This site on (S)-ureidoglycine aminohydrolase cupin domain-containing protein posed a mixed chemical problem: nonpolar side chains on its strands lay among charged ones, bordered by loops carrying prolines, acids and bases. An antibody Fv had to cover the greasy surface without burying charges that lacked partners.

Target sequence: MTMPIFNISDDVDLVPAMPAEGRDGGSYRRQIWQDDVENGTIVAVWMAEPGIYNYAGRDLEETFVVVEGEALYSQADADPVKIGPGSIVSIAKGVPSRLEILSSFRKLATVIPKP

Starting Fv: VH: EVQLVESGGGLVQPGGSLRLSCAASGFTFSLYHMNWVRQAPGKGLEWVGEIKAKAYGSTTHYAESVKGRFTISRDDSKNSLYLQMNSLKTEDTAVYYCARLLYIDDTVFDIPIGFDPWGQGTTVTVSS VL: DIVMTQTPLSLSVTPGQPASISCKSSQSLKRYYGYTFFNWVLQKPGQSPQRLIYEASTRSSGVPDRFSGSGSGTDFTLKISRVEAEDVGVYYCMQVLKGPTFGQGTKLEIK

This is the structural model for those sequences.
């Protein structure tokens, strides 16, 4: 399979994420690479306006690099750490995390299923 | 207050047509996939079909029992969902509900978590 | 289609006693991302259906904590620790992995 080539800075139409309970919109994604099987790797650009995004422990690992904007990031009960362009974050299987977006934010994320 | 209100139900003869409407308020309608679910008298719930949100091309999917006879449409400028029912059969007699599909945003994909809210329902009776 | 099979189809319970409803799906509703695409829906007499539990075990807003859901893959259970008169109605299990399908329903009555 040939992997398509994308530029992280492209401003093609991003698909709004479906609104989460209690919130209408505020994040957008462009999936760069998505294995069509339910256990496949996903590579995506994720964009968000300021807000709080909480993640339960998941049956996956995520690694992301921040491309634009700043956030306060924490895992489990740890104190938040400020992250910005060039920051690389790795989220292990089962680890809950919190991402508080401080300014218009863009990350490139790779998600690997870990059943 | 998030609300869905169906209308357009009534009595129709077999082979006839009827159009149902669902008016939405209290949320940004264009962002959501919308669904129709029906319930025949004394029976359980049966999914009829869905129409995807605008950003997903407003594509439609139907239960096999209604495919080719029913058409779901939406008008995002009017916050309205529609169900056009043609070639009606007595088996189509039911209360018809519209329902909003909710999601969790998991960074790279959307996770459906069921219908909330459901409308109050509108009754369709197909009888000779 | 994913077939959802509920047991029992009818349940008569003395107020204050526990109740349990089982549901089986014809295929796994769990994906490797850890999400389970399973709901419980309640329809009280004369009312529209309402979501009770999502993701197998998470209560919707406003649902009392006497309701609990459990299960994995294909086998799911709804428990009510102490049944109250307001809990009467028909309980449906539902999958949201594909085009949604429902179980047959379990009618809960007070005896």
């Amino acid at each position: 399979m040939t992997m398509p080539i994308f530029n992280i800075s492209d401003d093609v139409d991003l698909v709004p994420a479906m609104p989460a309970e209690g919130r209408d919109g505020g994040s957008y994604r462009r999936q760069i690479w998505q294995d069509d099987v339910e256990n496949g790797t996903i590579v995506a650009v994720w964009m968000a306006e300021p807000g709080i995004y909480n993640y339960a422990g998941r049956d996956l690992e995520e690694t992301f690099v921040v491309v634009e904007g700043e956030a306060l990031y924490s895992q489990a009960d740890a104190d938040p750490v400020k992250i910005g362009p060039g920051s690389i974050v790795s989220i292990a299987k089962g680890v809950p995390s919190r991402l508080e977006i401080l300014s218009s934010f863009r990350k490139l994320a790779t998600v690997i299923p870990k059943p | 207050e998030v609300q869905l209100v169906e209308s357009g139900g009534g009595l129709v003869q077999p082979g006839g047509s009827l159009r149902l409407s669902c008016a939405a308020s209290g949320f940004t309608f264009s962002l959501y996939h919308m669904n129709w679910v029906r319930q025949a008298p004394g029976k359980g719930l049966e999914w009829v079909g869905e129409i995807k949100a605008k950003a997903y091309g407003s594509t439609t999917h139907y239960a096999e029992s209604v495919k080719g006879r029913f058409t779901i449409s939406r008008d995002d400028s009017k916050n309205s969902l529609y169900l056009q029912m043609n070639s009606l059969k007595t088996e189509d007699t039911a209360v018809y509900y519209c329902a909003r599909l909710l999601y969790i945003d998991d960074t790279v994909f959307d996770i459906p978590i069921g219908f909330d809210p459901w409308g109050q329902g509108t009754t369709v009776t197909v009888s000779s | 289609d994913i077939v959802m099979t509920q047991t029992p189809l009818s349940l008569s319970v003395t107020p204050g006693q526990p109740a349990s409803i089982s549901c089986k799906s014809s295929q796994s509703l769990k994906r490797y991302y850890g999400y389970t695409f399973f709901n419980w829906v309640l329809q009280k007499p004369g009312q529209s259906p309402q979501r009770l539990i999502y993701e197998a075990s998470t209560r919707s807003s406003g649902v009392p904590d006497r309701f609990s859901g459990s299960g994995s893959g294909t086998d799911f259970t709804l428990k009510i620790s102490r049944v109250e008169a307001e809990d009467v109605g028909v309980y449906y299990c539902m999958q949201v992995l594909k085009g949604p399908t429902f179980g047959q329903g379990t009618k809960l009555e007070i005896k």

Every structure and binding outcome here was computed, and nothing was measured. H: and L: mark the binder's heavy and light chains, numbered sequentially rather than by an antibody scheme, and target residues have no prefix.

## Variant 1

The binder with H:D110Y, L:K30S and L:Y33G was predicted to bind far less avidly than the starting design. H:D110 had formed a salt bridge with R29, and L:K30 another with D59. L:Y33, in CDR-L1, had covered I42, L60, V111 and P113 while hydrogen bonding to the G40 and D59 backbones. No reliable pose emerged, so the damage could not be apportioned.

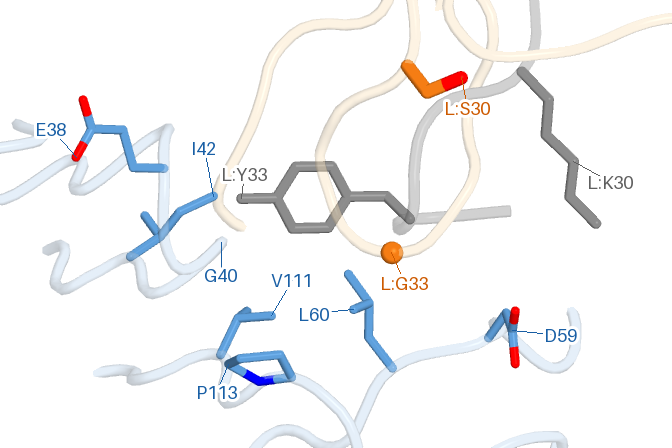
L:Y33G and L:K30S near I42, D59 and P113, with old side chains gray, new ones orange and target residues blue. Each close-up shows one of several predicted models, with close polar atoms joined by dashes; the description keeps to bonds found in a majority of the models.

## Variant 2

Bearing H:A55I, H:Y103F and H:F109T, the binder was modelled as binding less strongly. The first two positions kept their contacts with P16 and M18, respectively. H:T109 gained a backbone hydrogen bond to R29 but lost the phenylalanine's packing against I42, and H:T107 left W46. New polar contacts apparently did not repay the lost nonpolar ones.

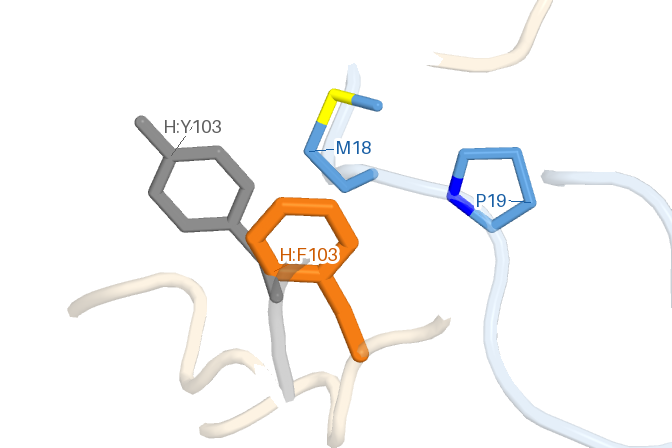
H:Y103F beside M18 and P19.

## Variant 3

The computed outcome of H:Y103M, H:T107W and H:V108F, all in CDR-H3, was a loss of binding. H:M103 still met M18, and both new rings found packing partners. However, the threonine's hydrogen bonds to R29 and Y55 disappeared, as did those from H:T28 to D24. Two bulky neighbors may have crowded the loop tip.

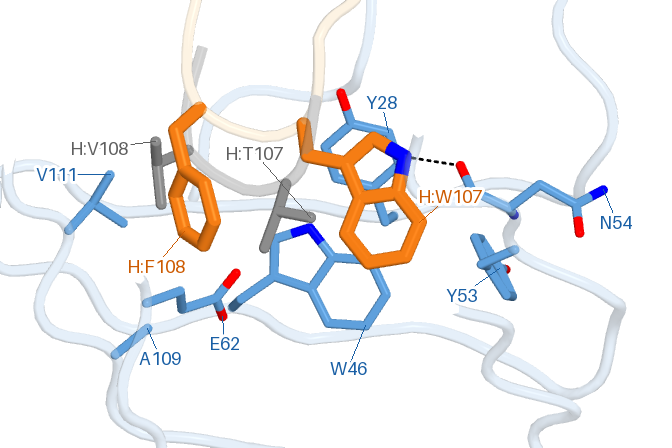
H:T107W and H:V108F among W46, E62, A109 and V111.

## Variant 4

H:T28H, L:Y33K and L:G34K together appeared highly detrimental to predicted binding. H:T28 had hydrogen bonded to D24, and the lysines replaced a well-packed ring and its adjacent glycine. Charge probably suited that nonpolar patch poorly, though the pose was too uncertain to tell.

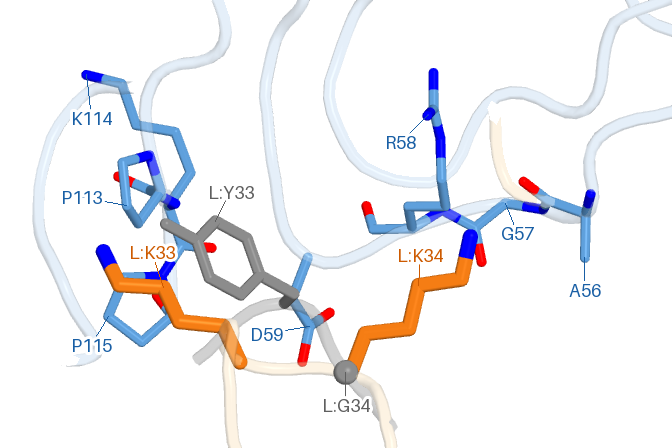
L:Y33K and L:G34K laid onto the earlier pose, near R58, D59 and P113.

## Variant 5

The H:H33L, H:T107W and H:D110F variant was predicted to bind much worse, and could not be placed reliably. H:H33 and H:D110 had both rested against M18. Phenylalanine could reproduce neither the aspartate's salt bridge to R29 nor its hydrogen bond to the M18 backbone, a plausible part of the cost.

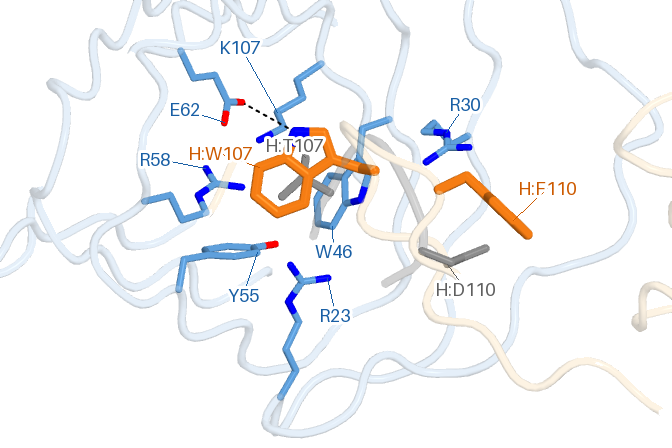
H:T107W and H:D110F with R23, W46, Y55 and R58.

## Variant 6

The short version for H:L31A, H:D105V and L:Y35D: worse predicted binding. H:L31 had packed against P19, H:D105 had engaged S27 and R29, and L:Y35 had only grazed R58. Valine offered R29 no countercharge, but without a trustworthy pose that explanation remained tentative.

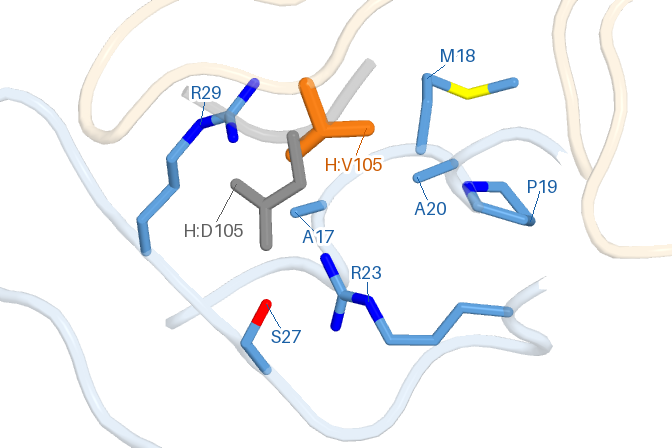
H:D105V near A17, S27 and R29.

## Variant 7

The binder with H:Y56D, H:Y103R and L:Y33R was expected to bind far less avidly than the best design so far. Both heavy-chain tyrosines had lain against M18, with H:Y56 also covering V15. No dependable pose resulted, perhaps because three rings on nonpolar surfaces had become charged groups that prefer water.

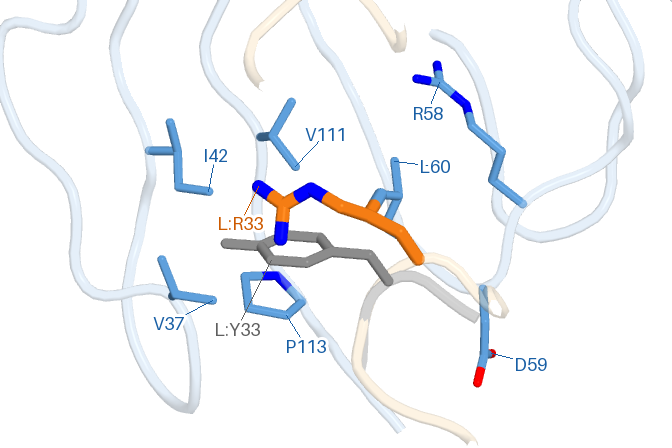
L:Y33R near I42, L60, V111 and P113.

## Variant 8

Bearing H:Y32M and L:G34N, the binder bound less strongly in the prediction. Methionine kept the P19 contact but lacked the tyrosine's hydrogen bond to D24. L:N34 settled against D59, while neighboring L:Y33 lost I42 and H:T107 lost its backbone bond to R29. Either edit could have been responsible.

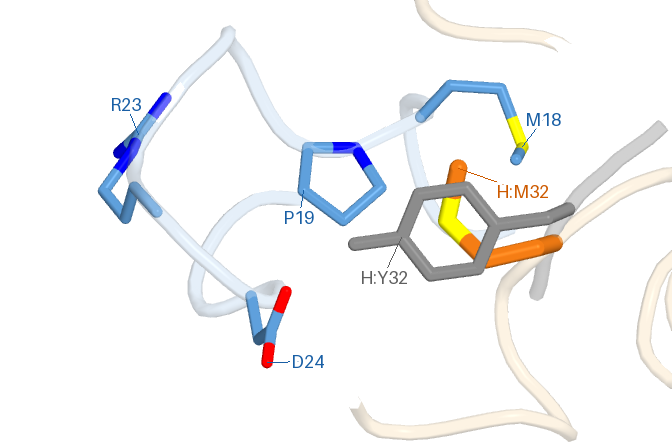
H:Y32M beside P19 and D24.

## Variant 9

The outcome of H:Y103F, H:T107S and L:R31D was no real change in predicted binding. H:F103 kept M18 and added a backbone bond to E21. Serine retained the R29 bond and hydrogen bonded to W46 and E62 instead of Y55. These gains may have offset the lost salt bridge from L:R31 to E38. The starting design stayed in place.

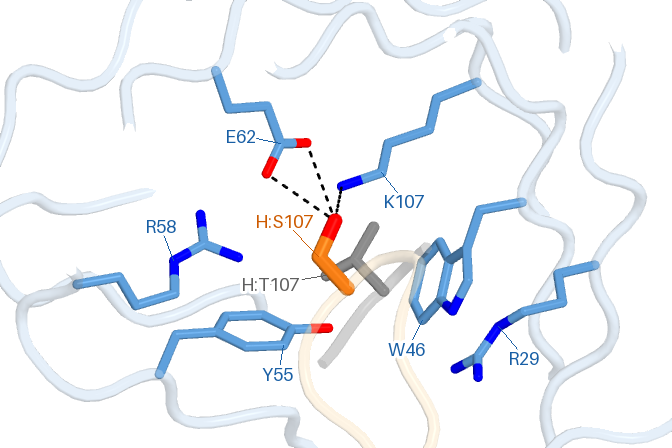
H:T107S among R29, W46, Y55 and E62.

## Variant 10

H:T107G with H:V108F appeared beneficial to modelled binding. Valine had touched I42, A44 and V111, and phenylalanine kept these while also reaching W46, E62, K107 and A109. Glycine gave up most of the threonine's contacts. Since the same phenylalanine had fared worse beside tryptophan in variant 3, a small neighbor may have let the ring seat more fully. Both edits were carried forward.

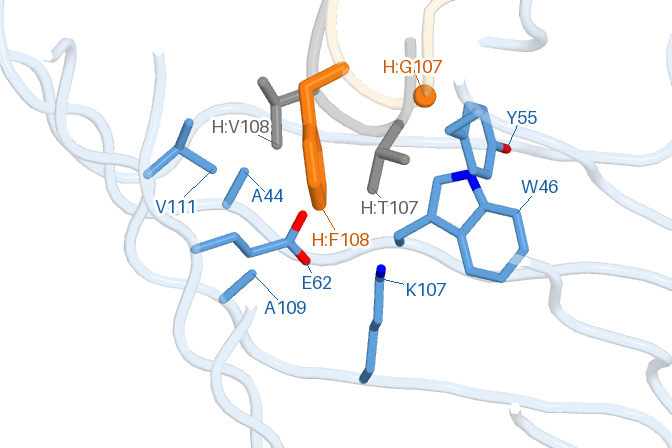
H:V108F and H:T107G among A44, W46, K107 and V111.

## Variant 11

The H:G107T, H:F108V and L:G99P variant was predicted to bind much worse than the best design so far. Restoring valine shrank its contacts back to I42, A44 and V111, and the pose shifted. This supported the value of the glycine and phenylalanine pair, although the CDR-L3 proline, which made no lasting target contact, could have acted indirectly.

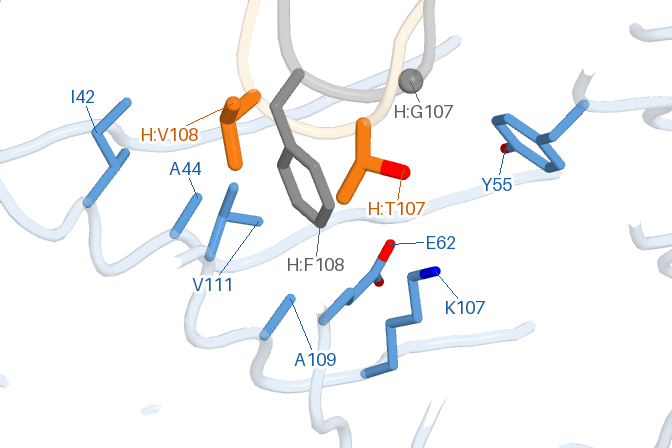
H:F108V and H:G107T near I42, A44, Y55 and V111.

## Variant 12

The short version for L:R31D, L:Y32L and L:T58N: better predicted binding. L:L32 exchanged a backbone bond to N39 for packing against P113, a natural partner for leucine. L:D31 gave up E38 and N39, and L:N58 stayed clear of the target. In CDR-H3, H:F108 traded I42 for V45, H:D106 bonded to the A56 backbone, and H:F109 gained a backbone bond to R29. No single edit could be credited, and all three were carried forward.

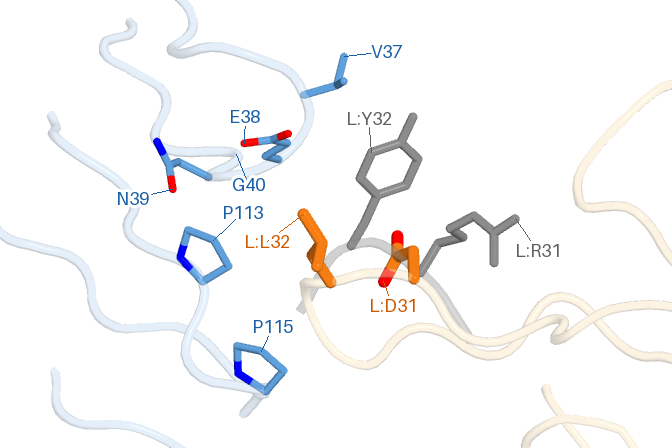
L:Y32L and L:R31D near E38, N39 and P113, with the old binder laid onto the new pose.

## Variant 13

The binder with H:D105W, H:D110Y and L:Y33H was expected to bind far less avidly than the best design so far. Both carboxylates that had paired with R29 became bulky aromatics, and the ring covering I42, L60 and P113 became smaller and more polar. Either loss could have mattered, as no credible pose remained to inspect.

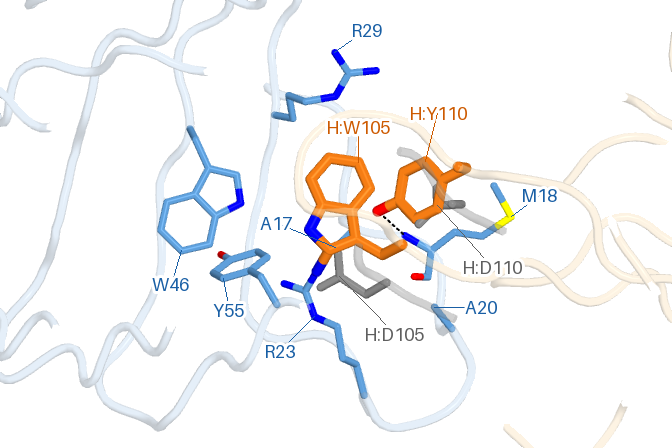
H:D105W and H:D110Y near M18, R23 and R29.

## Variant 14

Bearing H:D105L and H:I111Y, the binder was modelled as binding less strongly. Leucine found A20, R23 and Y53 but surrendered the S27 hydrogen bond and R29 salt bridge. The backbone bonds from H:G107 and H:F109 to R29 also vanished. H:Y111 merely brushed R58, as isoleucine had, so the disrupted R29 network seemed the likelier cause.

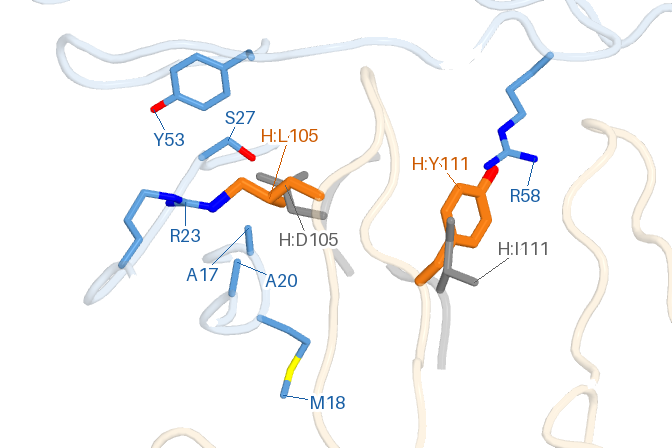
H:D105L and H:I111Y with A20, R23, Y53 and R58.

## Variant 15

The computed outcome of H:Y32R, H:D105G and L:Y33K was a large loss of binding. H:R32 kept P19 and added a bond to its backbone, but glycine abandoned A17, S27 and R29. L:K33 retained D59, L60 and P113 while losing G40 and I42, suggesting that lysine's flexible chain only partly imitated the ring.

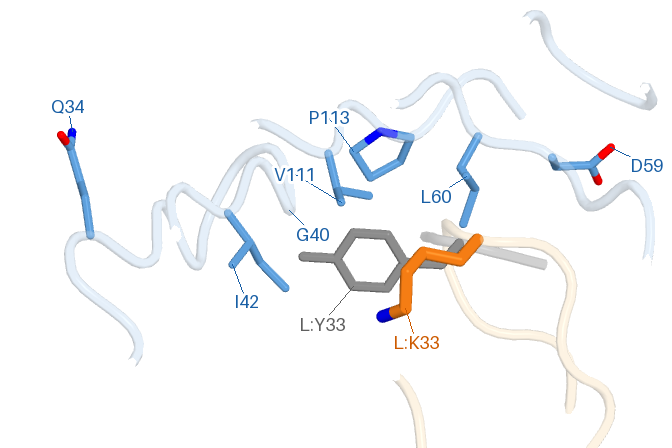
L:Y33K among G40, I42, L60 and P113.

## Variant 16

H:D105I, H:D110R and L:Y33F appeared strongly detrimental to predicted binding, and left the pose unresolved. R29 lost both acidic partners, with one replaced by a potentially repulsive arginine. That made it impossible to judge the milder removal of the L:Y33 hydroxyl.

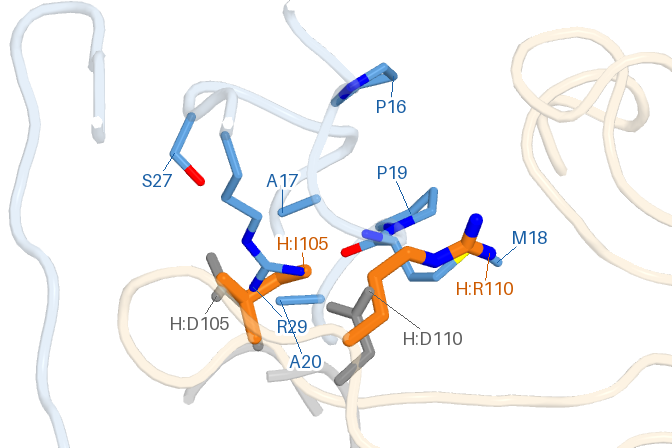
H:D105I and H:D110R laid onto the earlier pose, near M18, S27 and R29.

## Variant 17

The H:Y56K and L:G34N variant was predicted to bind worse. In CDR-H2, lysine preserved the tyrosine's contacts with V15, P16 and M18, while L:N34 added a hydrogen bond to D59. Elsewhere, H:A55 lost P16 and H:D106 lost A56, but other packing appeared. The contacts did not clearly explain the result.

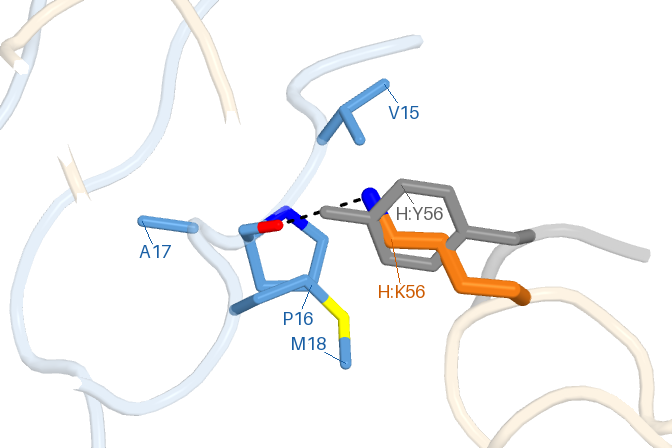
H:Y56K beside V15, P16 and M18.

## What the predictions favored

The best design was variant 12, which carried H:T107G, H:V108F, L:R31D, L:Y32L and L:T58N. It had a confidently modelled interface and was predicted to bind far better than the start.

Final Fv: VH: EVQLVESGGGLVQPGGSLRLSCAASGFTFSLYHMNWVRQAPGKGLEWVGEIKAKAYGSTTHYAESVKGRFTISRDDSKNSLYLQMNSLKTEDTAVYYCARLLYIDDGFFDIPIGFDPWGQGTTVTVSS VL: DIVMTQTPLSLSVTPGQPASISCKSSQSLKDLYGYTFFNWVLQKPGQSPQRLIYEASNRSSGVPDRFSGSGSGTDFTLKISRVEAEDVGVYYCMQVLKGPTFGQGTKLEIK

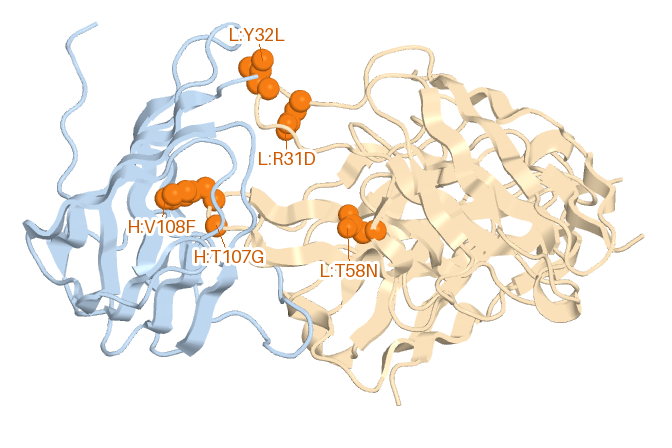
The whole final complex, with the target pale blue, the binder pale orange and side chains that differ from the start as orange spheres.

The predictions favored a CDR-H3 combining nonpolar packing with paired charges. H:F108 lay over A44, W46 and V111 beside the tiny H:G107, and H:F109 covered I42. Around them, H:D105 and H:D110 paired with R29, and H:D106 with R58. On the flanks, the rings of H:Y56 and H:Y103 met M18, L:L32 met P113, and L:Y33 joined nonpolar packing to hydrogen bonds with the target backbone. The salt bridge to E38 appeared dispensable.

The predictions disfavored removing the acids around R29, putting large rings at both H:107 and H:108, replacing L:Y33, enlarging L:G34, and swapping interface tyrosines for charged residues. Because every variant combined edits, these preferences were inferred from groups of changes rather than isolated ones.